# Substitutions in a nanobody against a bacterial DUF4377 protein

The target is a bacterial DUF4377 domain-containing protein, possibly just one domain of it. Its site spans strands and loops that mix charged, polar and hydrophobic side chains.

Target sequence: MLNKDLKNYLIALAIMVGFVSCQEESPTRAIITVTTSNGAPAYDGANSCKVILSQQGQINSAGNESNVYKMDYTSSNGSVEFEFVNEAILNIDVEYTTGNDIYTAESVIKLVREELVRKTVVVN

Starting nanobody (VHH): EVQLVESGGGLVQTGDSLRLSCAASGSTFNILLMAWFRQAPGKQRELVARVWLDGDIYYADFAKVRFTISRDTAKQTVYLQMSSLRPEDTAVYYCAVKVRLKDYWGQGTQVTVSS

Structure prediction before any mutation:
């Protein structure tokens, strides 16, 4: 009897948590990973990479003009995550400064609404 | 499509100051990066300073103390304030900008520093 009541409570709680999760829009996310040509993270023990995601001129698939500019630095594993409201096609600009050297790379990422998209960019 | 107009170069004396300007026109897009390069006679073109749209600034070692880069995003203009000029600063100074995935270069402005 207690076990049946507890089971029904847990099932109802799980349903409510599931409905809340399904009705909350999951964030649109991107993970950018920056590597050297050898496949290692672009990290020298002190310096990581500047990553810029931007959109210029073109409207995302939702039909809205987007003036997106987000910047962050990779962690020591070479990766960085960004959150967005809408899907978009974004430019990726990467700048890795190590010692007296500056390495850059450019790429493009297509964000998918409410999904995580991953992109690896190689700096040479 | 993007045009860069540099100004402010000229002949000055050692110890003088000079302000370079570069105005970008013809872009319907934000300019992500604005930069100054220089090329002395017989030398490779070298970065002086650059500034991203977010305001992040980098200076080459020779420029850190004496030069200041700034940008006016509304005017799409980048400036280089050069102080305590020396004969070794004599070069053609180039404006460069990044719009989307393409770089644009100005024609350059001559800076000559006499002894």

Numbering is sequential along each chain and follows no antibody scheme. Every structure and outcome here is a computed view of the interface, not a laboratory measurement. Each trial is compared with the parent sequence, the best design so far.

## Trial 1

Q: Is W52V+Y58L predicted to damage binding?

A: Yes, predicted binding suffers greatly. In the binder's CDR2, Trp52 lay against target Lys50, Ile52, Asp93 and Glu95, and Tyr58 against target Thr97 and Ile102. The variant cannot be placed reliably, perhaps because smaller side chains cannot cover that surface.

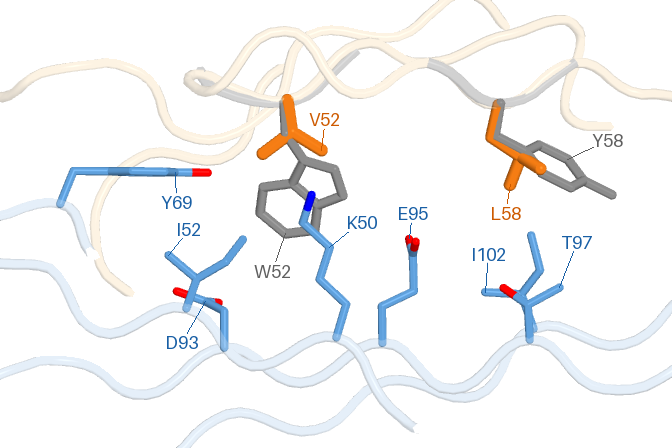
W52V+Y58L overlaid on the parent pose near target Lys50, Ile52, Glu95 and Ile102, with old side chains gray, new ones orange and target residues blue. In every panel, a dashed line is a polar contact in that particular model; some don't hold up in repeat predictions, and the text doesn't count them.

## Trial 2

Q: Is L32F+Y58F expected to increase affinity?

A: No, a decrease is expected. Binder Leu32, in CDR1, rested against target Gln56 and Tyr69, and the new pose is uncertain. A ring may crowd that spot, or binder Tyr58's hydroxyl may matter.

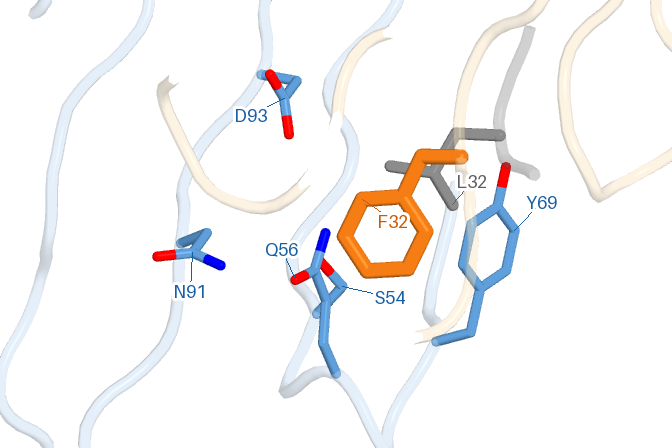
L32F near target Gln56 and Tyr69.

## Trial 3

Q: With F29R+V99I, does the modelled binder become less sticky?

A: Yes, it is modelled as less sticky. Binder Phe29, in CDR1, covered target Gln56 and Gly57, while CDR3's Val99 only grazed that glutamine. No dependable pose emerges. Trading a flat ring for a flexible cation may hurt, though neither substitution is tested alone.

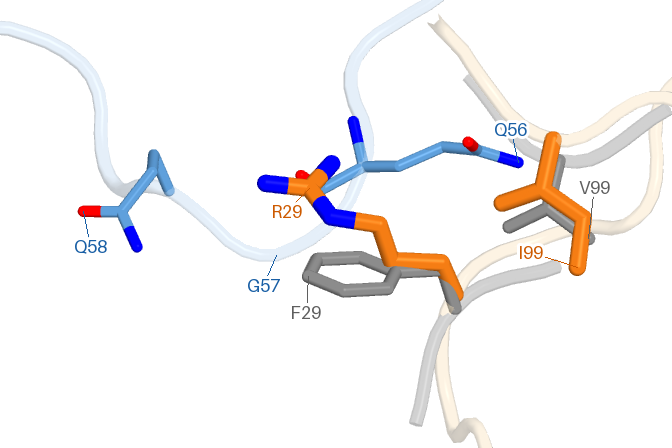
F29R+V99I overlaid on the parent pose near target Gln56, Gly57 and Gln58.

## Trial 4

Q: Does R50K+Y58L damage predicted binding?

A: It does; predicted binding suffers. CDR2's Arg50 formed a salt bridge with target Glu95. Lysine keeps the charge with less reach, and leucine removes the ring beside target Ile102. The pose is unresolved, but the larger loss in trial 1, also with Y58L, suggests W52V costs more than R50K.

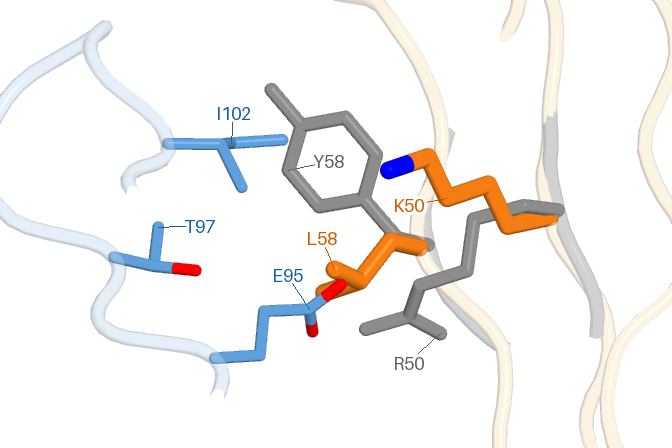
R50K+Y58L overlaid on the parent pose near target Glu95, Thr97 and Ile102.

## Trial 5

Q: Is L32P+L53I expected to raise affinity?

A: No, a large decrease is expected. Both binder leucines, in CDR1 and CDR2, touched target Tyr69, and the variant has no trustworthy placement. Proline restricts the backbone and isoleucine branches close to it, so either might disturb the fit around that ring.

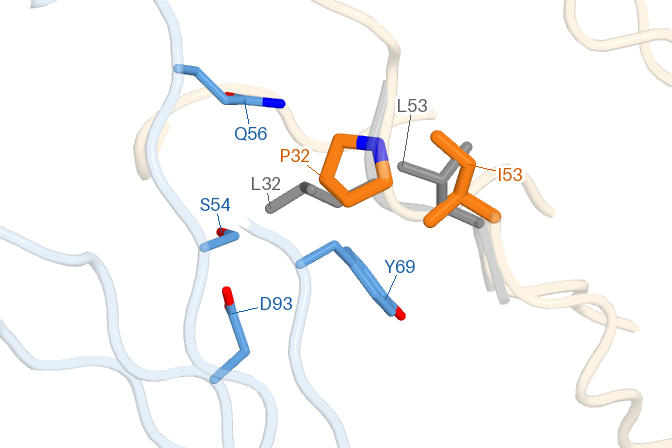
L32P+L53I overlaid on the parent pose near target Gln56 and Tyr69.

## Trial 6

Q: With L32H+L101V, is the binder predicted to be less sticky?

A: Yes, far less sticky in the prediction. Polar histidine replaces the leucine beside target Tyr69, and valine shortens the CDR3 residue that met target Glu106. The new contacts are uncertain, but polarity may suit binder position 32 poorly.

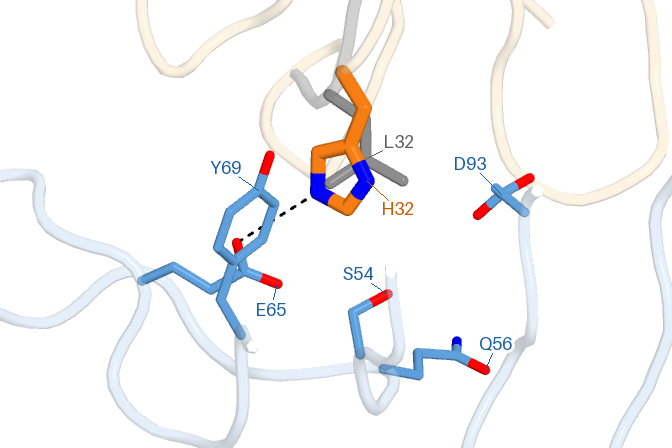
L32H near target Gln56, Glu65 and Tyr69.

## Trial 7

Q: Does L32F+L53S harm computed binding?

A: It does; computed binding suffers badly. Serine removes most of the hydrophobic side chain that binder Leu53 offered target Tyr69, and no clear pose results. Trial 2 shared L32F and lost less, suggesting L53S is more costly than Y58F.

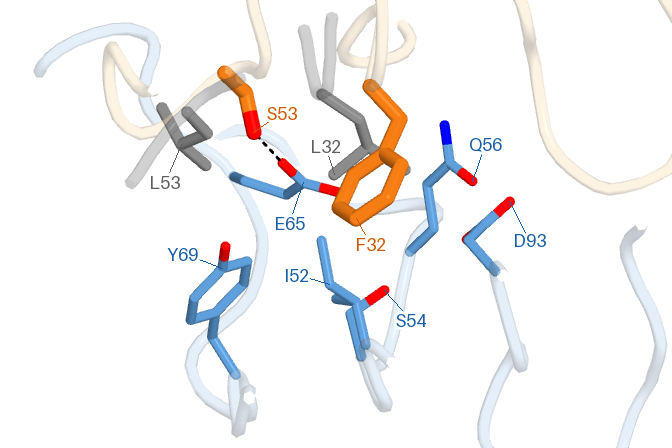
L32F+L53S near target Ile52, Gln56 and Tyr69.

## Trial 8

Q: Is T28N+L101S expected to increase affinity?

A: Yes, an increase is expected. CDR1's Thr28 had no lasting contact, whereas Asn28 meets target Gln58 and forms a backbone-to-backbone hydrogen bond with target Ile59. Binder Phe29 also reaches that glutamine.

Binder Ser101 only brushes target Asn91 and Glu106, and binder Asp56 loses its packing against target Lys50. The CDR1 gains may outweigh these losses. Both substitutions enter the parent sequence.

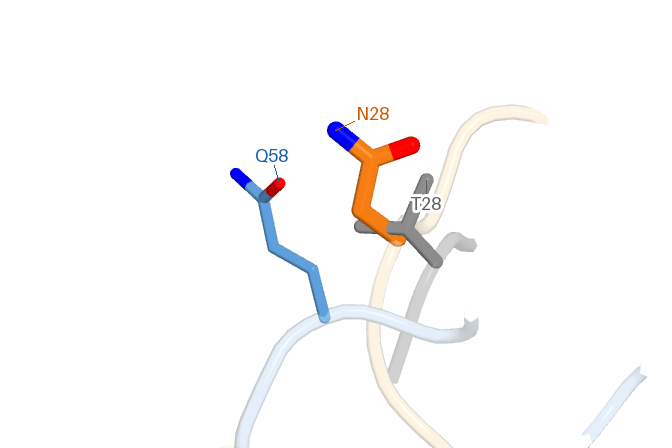
T28N near target Gln58.

## Trial 9

Q: With D56Y+K98R, does the modelled binder lose stickiness?

A: Yes, it is modelled as much less sticky. CDR2's Asp56 formed a salt bridge with target Lys50, as CDR3's Lys98 did with target Asp93 and Glu106. The variant's placement is unreliable. Since arginine preserves the positive charge, losing the aspartate seems the likelier cause.

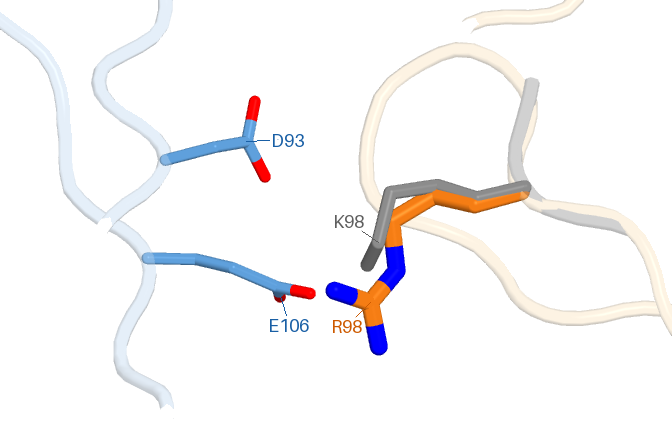
K98R overlaid on the parent pose near target Asp93 and Glu106.

## Trial 10

Q: Is R50W+D54Y predicted to damage binding?

A: Yes, predicted binding falls sharply. Binder Arg50 paired with target Glu95, while CDR2's Asp54 paired with target Lys50 and hydrogen-bonded to target Tyr69. Bulky neutral rings cannot replace those salt bridges, which may explain why no convincing pose appears.

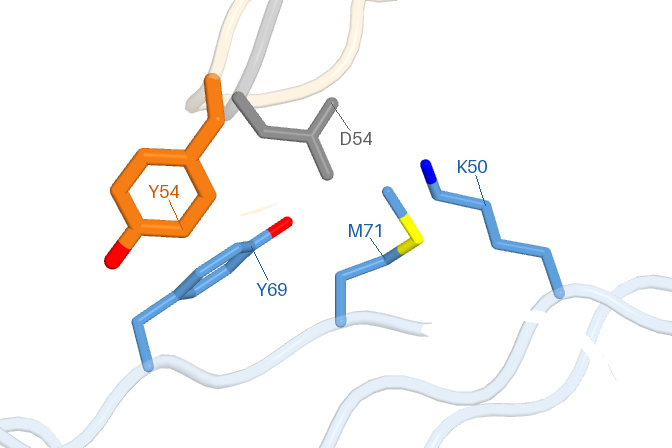
D54Y overlaid on the parent pose near target Lys50, Tyr69 and Met71.

## Trial 11

Q: Is L32I+R100S expected to raise affinity?

A: Yes, a rise is expected. Binder Ile32 keeps leucine's contact with target Tyr69 but not Gln56. CDR3's Ser100, like the arginine before it, only skims target Gln56 and Asn91. Binder Asn28 loses its bond to target Ile59, and binder Phe29 leaves target Gln58. The contacts do not explain the gain. Both substitutions carry forward.

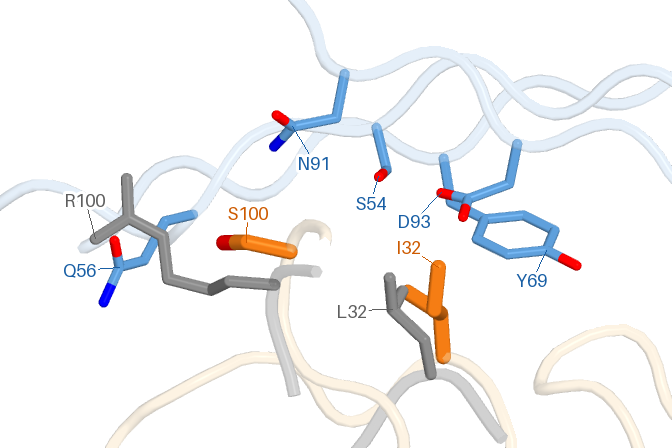
L32I+R100S near target Gln56, Tyr69 and Asn91.

## Trial 12

Q: With F29Y+L53F, is the binder predicted to become less sticky?

A: Yes, far less sticky, as computed. Binder Tyr29 gives up target Gln56 and merely grazes Glu65. Binder Phe53 adds target Ile52 and Met71 to its Tyr69 contact, and binder Ile32 gains target Ile52 and Asp93. Binder Asp54 trades target Tyr69, hydrogen bond included, for Met71. The added bulk may shift the fit unfavorably despite the new contacts.

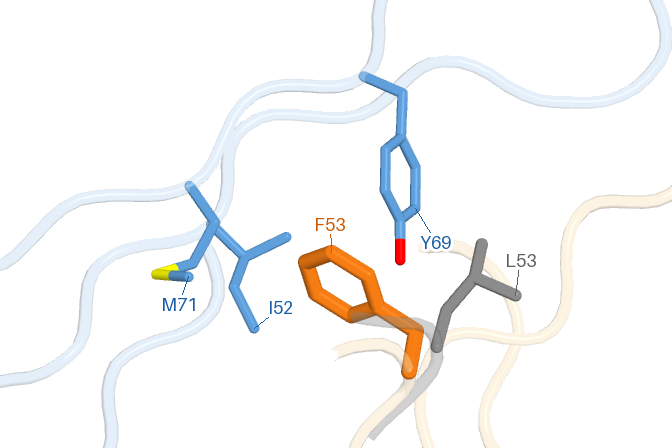
L53F near target Ile52, Tyr69 and Met71.

## Trial 13

Q: Does I57P+S101P damage predicted binding?

A: It doesn't; predicted binding improves. CDR2 position 57 has no persistent contact before or after. Binder Pro101 loses serine's hydrogen bond to target Asn91 and touches the target only lightly.

Binder Ile32 and Asp54 change partners just as in trial 12, so those shifts alone explain neither outcome. The prolines may instead stiffen their loops in a useful shape. Both are kept.

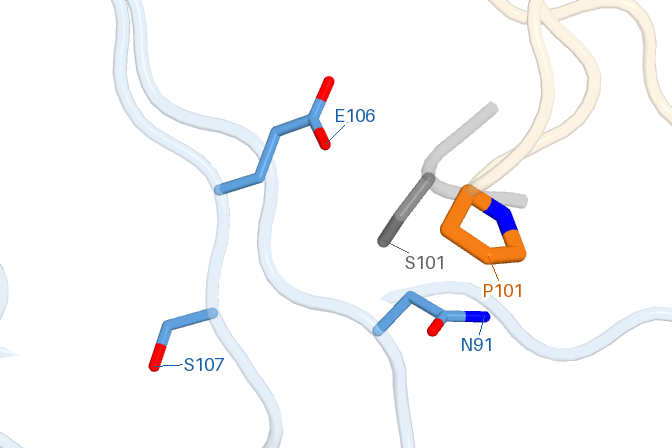
S101P near target Asn91, Glu106 and Ser107.

## Trial 14

Q: Is I32R+S100I expected to increase affinity?

A: No, a steep decrease is expected. Binder Ile32 nestled against target Ile52, Tyr69 and Asp93, while binder Ser100 had come to hydrogen-bond with target Asn91 and Asp93. The new pose is uncertain. Arginine may fit the partly hydrophobic patch poorly, and isoleucine lacks serine's hydroxyl.

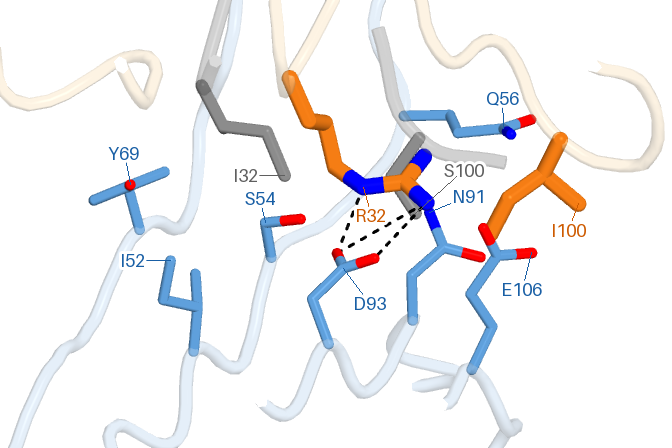
I32R+S100I near target Ile52, Tyr69, Asn91 and Asp93.

## Trial 15

Q: With D56M+Y58Q, does the modelled binder become less sticky?

A: Yes, it is modelled as much less sticky. Binder Met56 removes a negative charge near target Glu95 but forfeits the salt bridge to target Lys50. Binder Gln58 hydrogen-bonds to that glutamate instead of covering target Ile102. The salt bridge, the ring or both apparently matter more than these compensations.

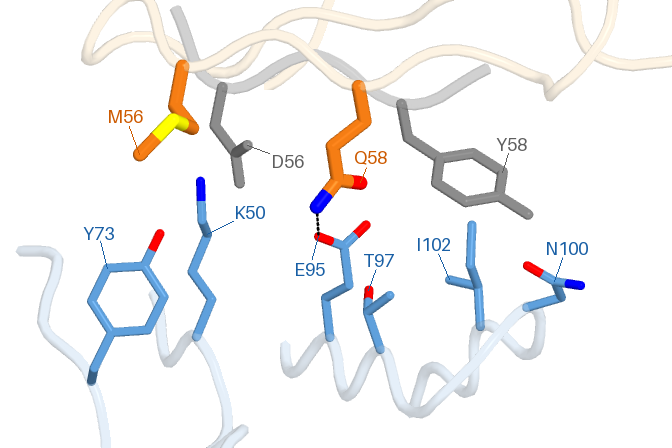
D56M+Y58Q near target Lys50, Tyr73, Glu95 and Ile102.

## Trial 16

Q: Does L33A+K98R harm computed binding?

A: It doesn't; computed binding improves. In the parent sequence, Lys98 paired only with target Glu106, whereas Arg98's broader charged group also bridges to target Asp93. CDR1 position 33 makes no sustained contact either way. Nearby, binder Asn28 gains a backbone hydrogen bond to target Gln56 and contact with Ile59, and binder Asn30 bonds to target Gln55's backbone.

Packing is lost between binder Ile32 and target Ile52, and between binder Asp56 and target Lys50. Either substitution could drive the gain, and both are kept.

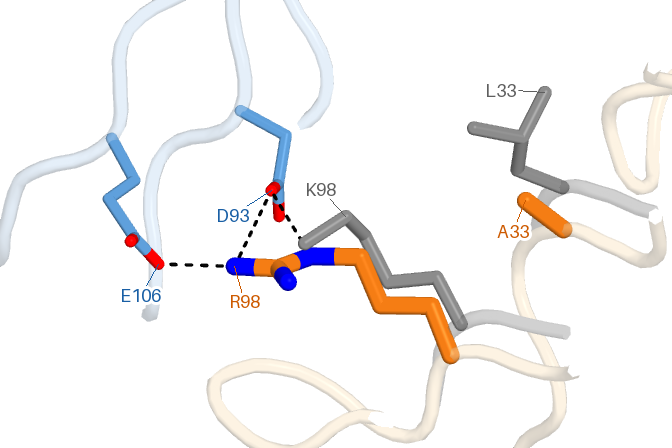
L33A+K98R with target Asp93 and Glu106.

## The resulting design

The best design carries T28N+L32I+L33A+I57P+K98R+R100S+L101P. It is predicted to bind far better than the start, and its interface is modelled with confidence.

Final sequence: EVQLVESGGGLVQTGDSLRLSCAASGSNFNIIAMAWFRQAPGKQRELVARVWLDGDPYYADFAKVRFTISRDTAKQTVYLQMSSLRPEDTAVYYCAVRVSPKDYWGQGTQVTVSS

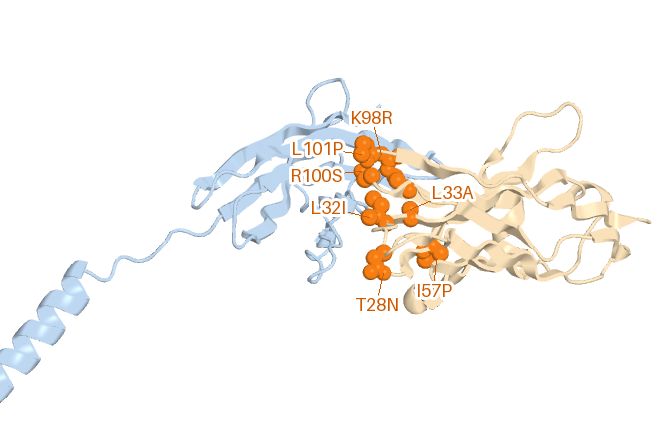
The whole final complex, with the target pale blue, the binder pale orange and side chains that differ from the start as orange spheres.

## What this target wants

The predictions favor matched charges: binder Asp54 and Asp56 against target Lys50, binder Arg50 against target Glu95, and binder Arg98 against target Asp93 and Glu106. They also favor aromatic Trp52 and Tyr58 on the binder, covering target Ile52 and Ile102 respectively, and aliphatic binder Ile32 and Leu53 beside target Tyr69.

Small polar side chains complete the interface, with binder Asn28 and Asn30 along the target's Gln56 loop and binder Ser100 at target Asn91 and Asp93. Proline is accommodated at binder positions 57 and 101.

Because substitutions come in pairs, individual preferences remain inferences. The predictions argue against neutralizing the CDR2 charges, shrinking its aromatics, replacing binder Phe29 or Leu53, or putting a ring or a charge at binder position 32.